# Substitutions in a helical minibinder against a ZZ-type domain protein

The starting design was a 91-residue minibinder that laid two helices against a ZZ-type domain-containing protein from Xanthomonadaceae. All structures and effects on binding described here were computed from predicted complexes, and none was measured.

Target sequence: MRHAQVPVFPCDICGTRCKAGAGVHGFQRIPGYDLIVCRNCFQTNHDGWAPMHEEAFENHLALKDIRLPARNAQGWYPREP

Starting binder: RRERIRRIIDYVKRRFDYFRRQFEEIQRGDGDAVEDFQQAIQAFARRLQQFAERFGLPFADGDDEDADRFGNFAKEFERFQKRFQDFIRRA

Modelled complex:
Amino acid sequence: MRHAQVPVFPCDICGTRCKAGAGVHGFQRIPGYDLIVCRNCFQTNHDGWAPMHEEAFENHLALKDIRLPARNAQGWYPREP
Amino acid sequence: RRERIRRIIDYVKRRFDYFRRQFEEIQRGDGDAVEDFQQAIQAFARRLQQFAERFGLPFADGDDEDADRFGNFAKEFERFQKRFQDFIRRA
């Protein structure tokens, strides 16, 4: 099946299906957190992980055994380490 | 405290703007599968509702402007959801 050959990744923050390859619904990697996120999460959280995403972010880092970073000036975890 | 709430409201508006752009792409036939987009909207709506309930208690002490801004956003988001459901029904 043609669609079965396109890798699909769930966004580590919001769970949205991200397709590998070019297009509007691509993904971004954040290597320091071992995160794969959809472009919506990447672009809209440019100034940090909003509090509504805090649980997902903390759970992911705990699963990956990565230490939580210090919060930024507005009290949010930085998007990048 | 009030500044934190305003920044959160600004964030959810940014997220909603992004959803609107994705819907426009779907309407042009360039977007992802409609089912995947529907699930993404429902997941965001659920997380937003849970978060708004937590913040509703702090607002009880009376900043009507932030409550009005959030209420206006919620109405716009509901209208968007209706437009999307109408699109699915006609597809």
């Amino acid at each position: 099946m043609r669609h079965a050959q396109v890798p699909v990744f769930p966004c580590d923050i919001c769970g949205t299906r991200c397709k590998a390859g070019a297009g509007v619904h691509g993904f971004q990697r954040i290597p320091g957190y071992d995160l794969i996120v959809c472009r919506n999460c990447f672009q809209t959280n440019h100034d940090g992980w909003a509090p509504m995403h805090e649980e997902a972010f903390e759970n992911h880092l705990a699963l990956k055994d990565i230490r939580l970073p210090a919060r930024n000036a507005q009290g949010w975890y930085p998007r990048e380490p | 405290r009030r500044e934190r709430i305003r920044r959160i409201i600004d964030y959810v508006k940014r997220r909603f703007d992004y959803f609107r752009r994705q819907f426009e792409e779907i309407q042009r036939g360039d977007g992802d599968a409609v089912e995947d987009f529907q699930q993404a909207i429902q997941a965001f709506a659920r997380r937003l509702q849970q978060f708004a309930e937590r913040f509703g208690l702090p607002f009880a002490d009376g900043d009507d402007e932030d409550a009005d801004r959030f209420g206006n956003f919620a109405k716009e988001f509901e209208r968007f959801q209706k437009r999307f459901q109408d699109f699915i029904r006609r597809a």

On the binder's first helix, Tyr11 sat among target Thr44, Asn45, Ala50, Met52 and His53. Binder Arg7 and Ile8 met target Gln74 and Pro51, binder Arg14 formed a salt bridge with target Asp47, and binder Arg15 and Tyr18 lay against the target helix carrying Asn40. On the second helix, Phe44 and Arg47 touched target Met52, while binder Asp36 and Ala40 faced target Arg17 and Thr16.

Each variant was compared with its parent, the best design up to that point.

## Tyr18→Trp

Tyr18→Trp ranked worse than the parent. The tyrosine had rested against target Arg39, Asn40, Gln43 and Thr44. Tryptophan stayed on that patch and traded packing with Gln43 for a hydrogen bond. The larger ring may have suited this polar surface less well, though the contacts gave no clear cause.

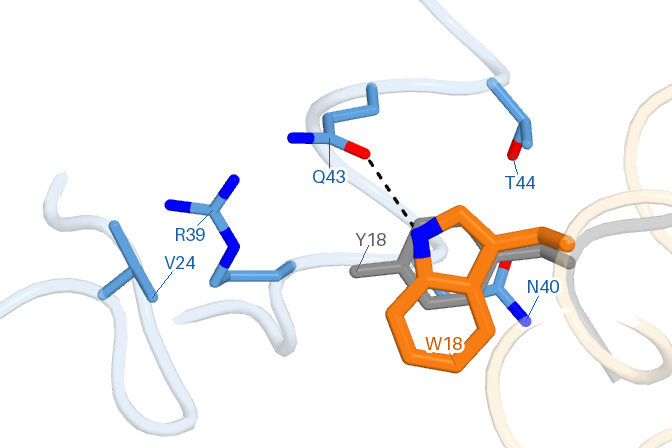
Tyr18→Trp, with the old side chain in gray, the new one in orange, and target residues including Arg39, Asn40, Gln43 and Thr44 in blue. These views use one predicted model apiece and draw its polar contacts as dashes; some don't hold up in repeat predictions, and the text doesn't count them.

## Arg15→Leu and Tyr18→Trp

Combining Arg15→Leu with Tyr18→Trp produced a large predicted loss, and the binder could no longer be placed reliably. Tryptophan alone had cost less, which suggested that leucine added to the damage. It put a branched, nonpolar group where a long, charged side chain had met target Asn40.

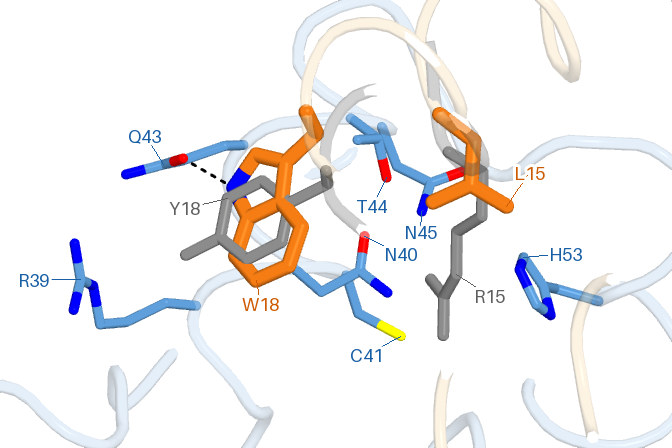
Arg15→Leu and Tyr18→Trp near target Arg39, Asn40, Gln43 and Thr44.

## Arg15→Asn

Arg15→Asn on its own ranked far worse and left the binding mode uncertain. Asparagine is polar but short and neutral, so polarity alone appeared insufficient beside target Asn40. Arginine's reach, its charge or both probably mattered.

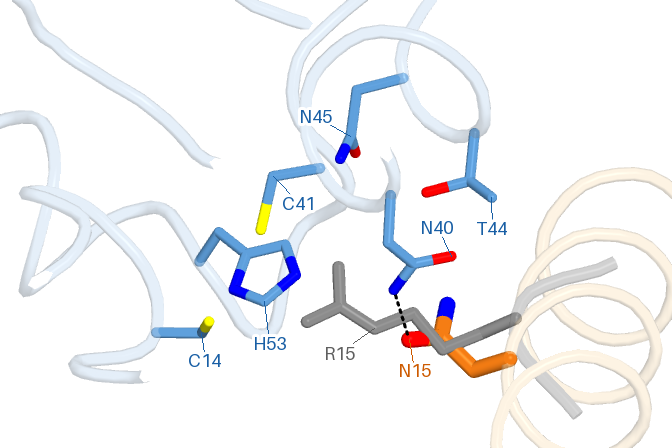
Arg15→Asn with target Asn40, Cys41, Thr44 and Asn45.

## Arg7→Glu and Arg47→Thr

The pair Arg7→Glu and Arg47→Thr was computed to be strongly unfavorable. Binder Arg47 had hydrogen-bonded to target His53 and the backbone of target Ile13, whereas the much shorter threonine kept only the contact with target Met52. Binder Glu7 left target Gln74 for a hydrogen bond with Trp76, and the whole binder shifted. Losing the Arg47 bonds was a plausible cause, but the charge reversal at position 7 could have contributed.

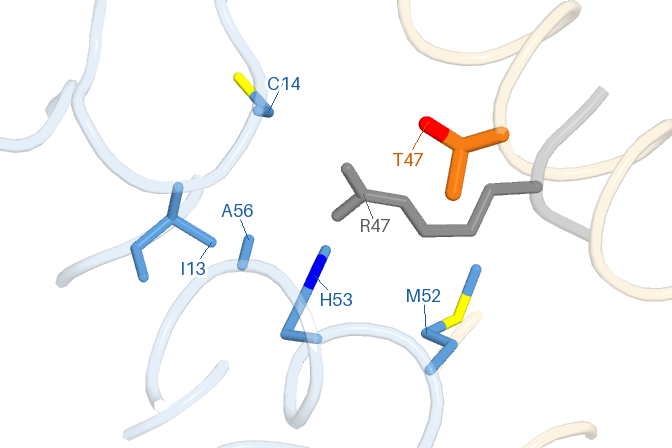
Arg47→Thr with target Ile13, Met52 and His53.

## Ile8→Leu and Tyr11→Phe

Ile8→Leu with Tyr11→Phe gave a predicted loss. Leucine still touched target Pro51, and phenylalanine retained the tyrosine's packing partners. Without the hydroxyl, however, the hydrogen bonds to target Asn45 and His53 disappeared, and binder Arg47 lost its own hydrogen bonds too. This hinted at a polar network around His53, although the two substitutions were not separated.

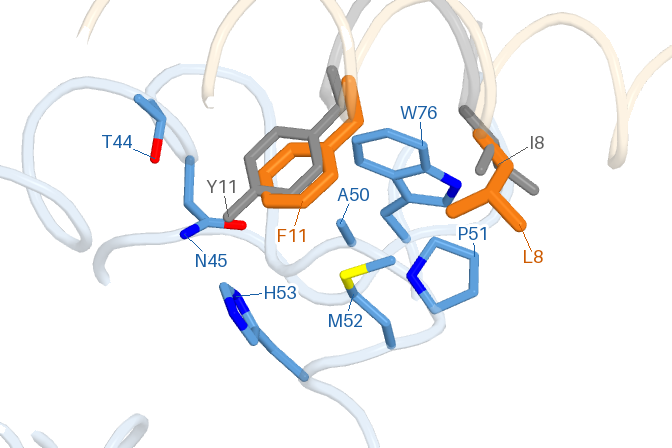
Ile8→Leu and Tyr11→Phe among target Asn45, Pro51, Met52 and His53.

## Phe44→Arg

The Phe44→Arg variant ranked far worse, and no dependable complex emerged. Phenylalanine had lain against target Met52, and aromatic rings pair well with methionine's sulfur-containing side chain. Arginine probably disrupted that nonpolar contact by introducing a charge that is costly to bury.

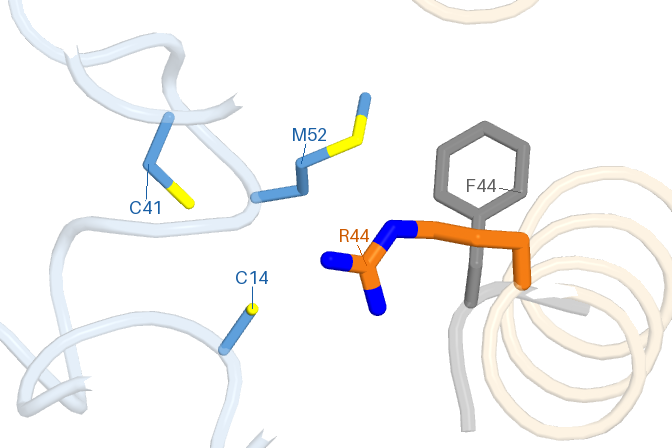
Phe44→Arg with target Cys14, Cys41 and Met52.

## Ile8→Thr and Asp36→Thr

A large predicted loss followed Ile8→Thr and Asp36→Thr, with the binder's position unresolved. The first substitution reduced the nonpolar surface available to target Pro51. The second removed the charge that had paired with target Arg17. Either or both could have been responsible.

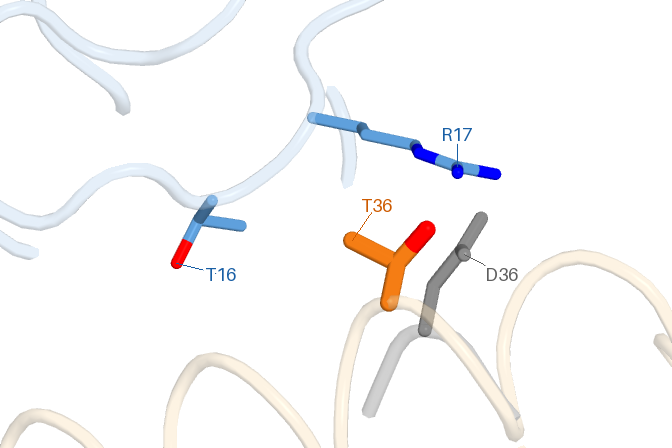
Asp36→Thr beside target Thr16 and Arg17.

## Glu25→Leu and Leu48→Tyr

Glu25→Leu plus Leu48→Tyr ranked worse. Binder position 25 had no consistent target contact in either form, and position 48 only grazed target Met52. Elsewhere, binder Tyr18 lost its packing against target Gln43 and Thr44, and binder Ala40 left target Thr16. The effect may therefore have been indirect, through how the helices were seated.

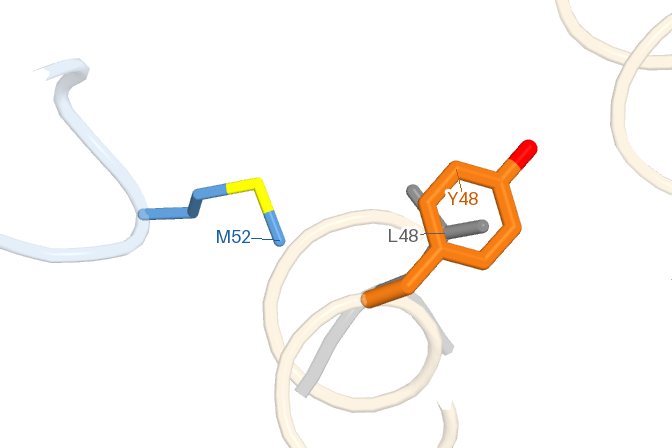
Leu48→Tyr next to target Met52.

## Gly31→Leu

Gly31→Leu ranked about the same and was not kept. Neither residue at this binder loop position engaged the target steadily. New contacts appeared elsewhere, including a hydrogen bond from binder Arg14 to target His46, but they brought no predicted gain.

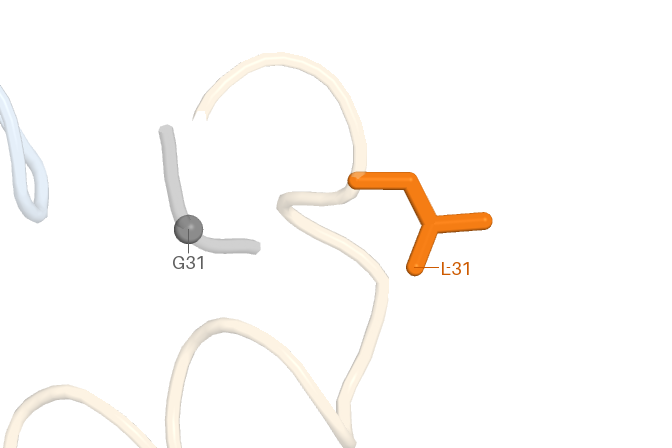
Gly31→Leu, with the old binder laid onto the new pose and no target residue close enough to draw.

## Arg7→Gln and Asp32→Asn

Arg7→Gln with Asp32→Asn was computed to be unfavorable. Glutamine lay against target Pro51 and Trp76 instead of Gln74. In the binder loop, Asp32 had been just within reach of target Lys19, and asparagine brushed both Lys19 and His25. Each substitution removed a charge, so weaker electrostatic attraction was possible, but neither was tested alone.

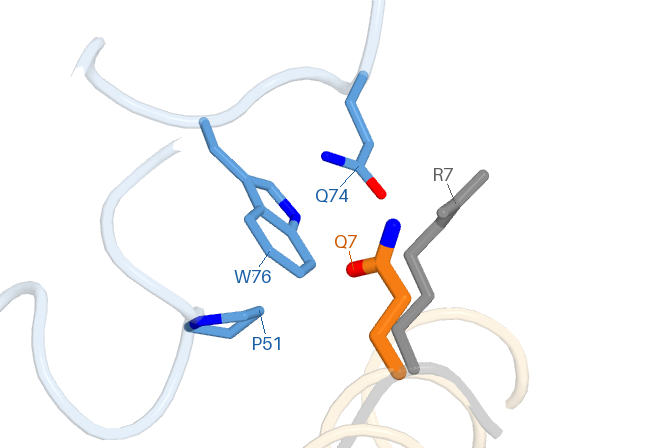
Arg7→Gln with target Pro51, Gln74 and Trp76, the old binder laid onto the new pose.

## Glu25→Asp and Ala33→Asp

Glu25→Asp with Ala33→Asp ranked better, and this variant became the parent. Binder position 25 still made no lasting target contact, while the new Asp33 in the loop lightly touched target Lys19. Binder Asp36 gained a salt bridge to that lysine, and binder Leu48 settled against target Met52. Extra negative charge near target Arg17 and Lys19 offered a reasonable explanation, though the credit belonged to the pair.

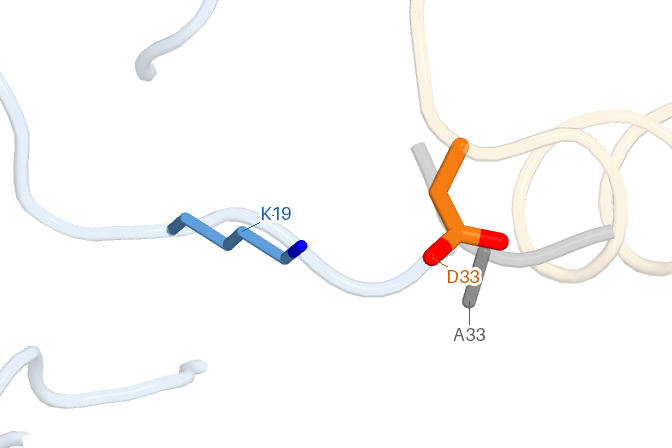
Ala33→Asp near target Lys19.

## Arg7→Glu and Ala40→Lys

Arg7→Glu and Ala40→Lys together ranked far worse than the new parent, with no trustworthy placement. In that parent, binder Arg7 hydrogen-bonded to the backbone of target Gln74 and leaned on Trp76, while binder Ala40 met target Thr16. Lysine may have crowded that strand or been repelled by target Arg17. Glu7 had also appeared in an earlier large loss, so it was equally suspect.

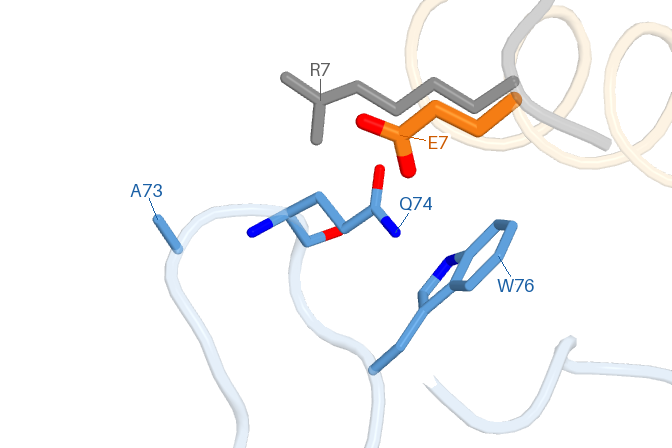
Arg7→Glu laid onto the earlier design's pose, with target Ala73, Gln74 and Trp76.

## Tyr18→Phe and Gln22→Glu

Making Tyr18→Phe and Gln22→Glu led to a predicted loss. Phenylalanine kept the ring's contacts with target Asn40, Gln43 and Thr44 and added Arg39, while glutamate gave up the glutamine's faint contact with Asn40. Binder Asp32 also lost a hydrogen bond to target His25, and binder Leu48 slipped off target Met52. The missing hydroxyl could not be distinguished from the added charge as the cause.

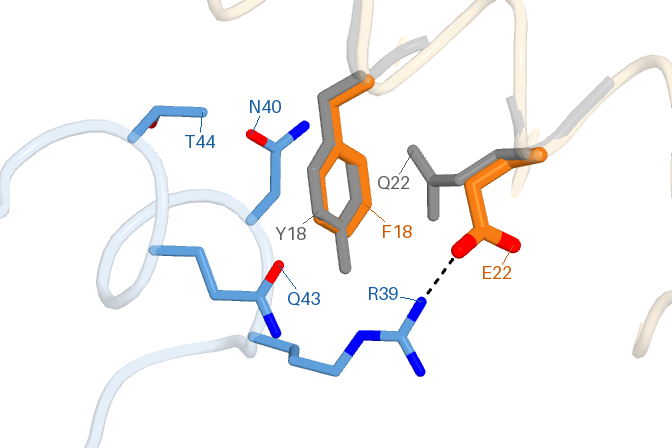
Tyr18→Phe and Gln22→Glu with target Arg39, Asn40, Gln43 and Thr44.

## Arg7→Leu and Leu48→Phe

The variant carrying Arg7→Leu and Leu48→Phe ranked worse. Leucine preserved the packing against target Gln74 and Trp76, but its side chain could not make the hydrogen bond to the Gln74 backbone. Phenylalanine, despite its size, only skimmed target Met52. Both positions thus gave up an interaction, and either loss might have mattered.

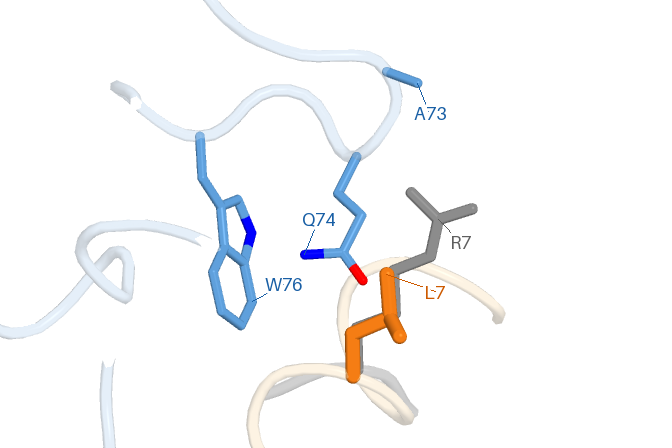
Arg7→Leu beside target Ala73, Gln74 and Trp76.

## Tyr18→Trp on the Asp25/Asp33 parent

On this parent, Tyr18→Trp was computed to be strongly unfavorable. The indole reached target Val24 and Arg39 and hydrogen-bonded to Gln43. Meanwhile, binder Ala40 and Leu48 lost contact with target Thr16 and Met52, respectively. Accommodating the larger ring may have compromised the fit of the second helix.

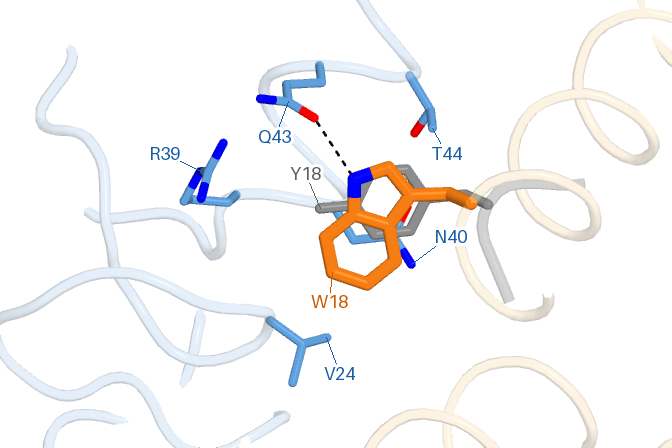
Tyr18→Trp with target Val24, Arg39, Asn40, Gln43 and Thr44.

## Arg15→Lys

Arg15→Lys gave a predicted gain and was carried forward. Where arginine had simply rested against target Asn40, lysine hydrogen-bonded to it and packed against target Thr44. Binder Gln22 gained a hydrogen bond to Asn40 as well. Unlike leucine or asparagine, lysine retained a long, positively charged side chain, and its compact tip probably fitted better than arginine's broad guanidinium group.

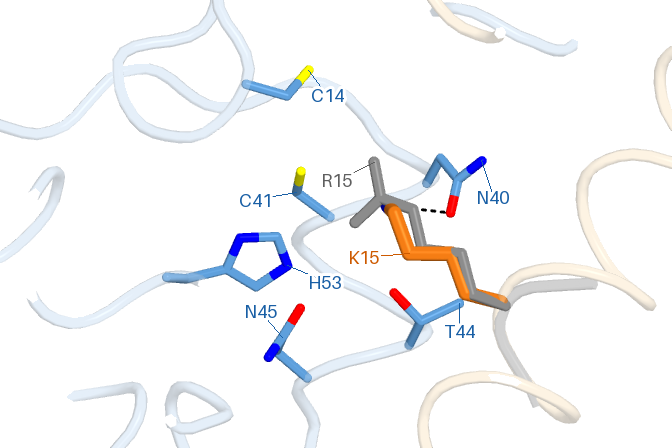
Arg15→Lys with target Asn40, Cys41, Thr44 and Asn45.

## Tyr18→Trp on the Lys15 parent

With Lys15 in place, Tyr18→Trp ranked worse. Tryptophan kept the tyrosine's partners and added target Arg39, but the hydrogen bond between binder Gln22 and target Asn40 was lost. The contacts that suffered differed between parents, so the broadest inference was that the indole was too bulky to fit without disturbing other parts of the interface.

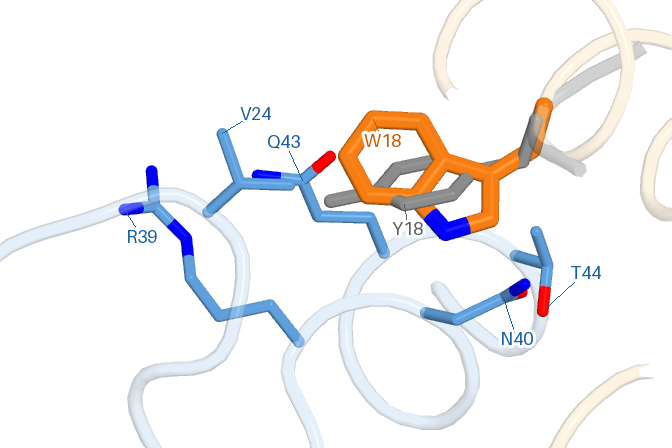
Tyr18→Trp near target Arg39, Asn40, Gln43 and Thr44.

## Arg47→Ile

Arg47→Ile caused a large predicted loss and left no convincing bound arrangement. Isoleucine could in principle touch target Met52, but it could not replace arginine's hydrogen bonds to target His53 and the Ile13 backbone. This single substitution supported the earlier hint from threonine that the position needed a long hydrogen-bond donor.

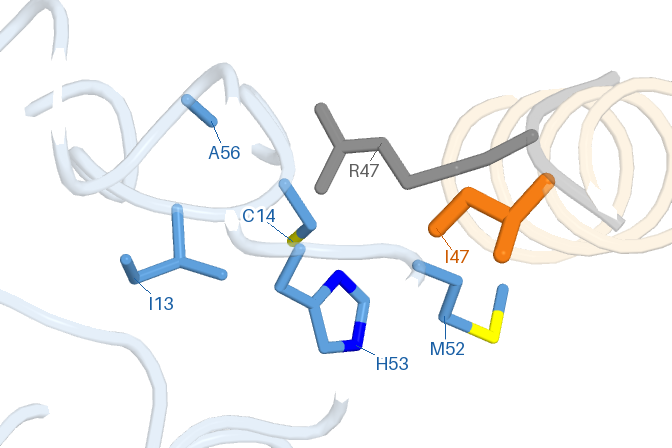
Arg47→Ile laid onto the earlier design's pose, with target Ile13, Met52 and His53.

## The final design

The best design carried Arg15→Lys, Glu25→Asp and Ala33→Asp. It ranked far better than the start, and its interface was predicted with confidence.

Final binder: RRERIRRIIDYVKRKFDYFRRQFEDIQRGDGDDVEDFQQAIQAFARRLQQFAERFGLPFADGDDEDADRFGNFAKEFERFQKRFQDFIRRA

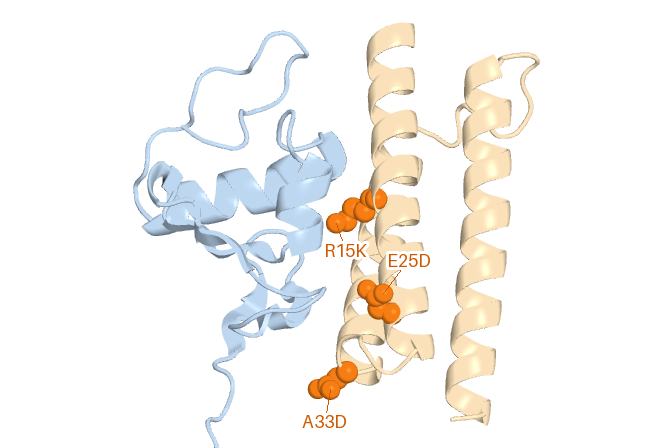
The final complex, with the target in pale blue, the binder in pale orange and the side chains that differ from the start as orange spheres.

## What this target wants from a binder

The predictions favored nonpolar packing around target Pro51 and Met52, supplied by binder Ile8, Phe44 and Phe51, alongside specific hydrogen bonds. Binder Tyr11 provided a ring and a hydroxyl directed at target Asn45 and His53, and binder Arg47 linked His53 to the target Ile13 backbone. Single substitutions supported keeping Phe44 and Arg47, while the evidence for Ile8 and Tyr11 came from pairs.

Around target Asn40 and Thr44, the preferred binder residues were lysine at 15 and tyrosine at 18, with Gln22 adding a hydrogen bond. Binder Arg14 paired with target Asp47 but was never varied. Paired substitutions more tentatively favored arginine at binder position 7, a small residue at 40, leucine at 48, and acidic residues at 32, 33 and 36 near target Arg17 and Lys19.

The clearest things to avoid in the binder were tryptophan at 18, a shorter neutral residue at 15 or 47, and arginine at 44. Larger aromatic rings and extra contacts did not by themselves improve the ranking, and the predicted gains came from modest changes to charged side chains around a preserved core.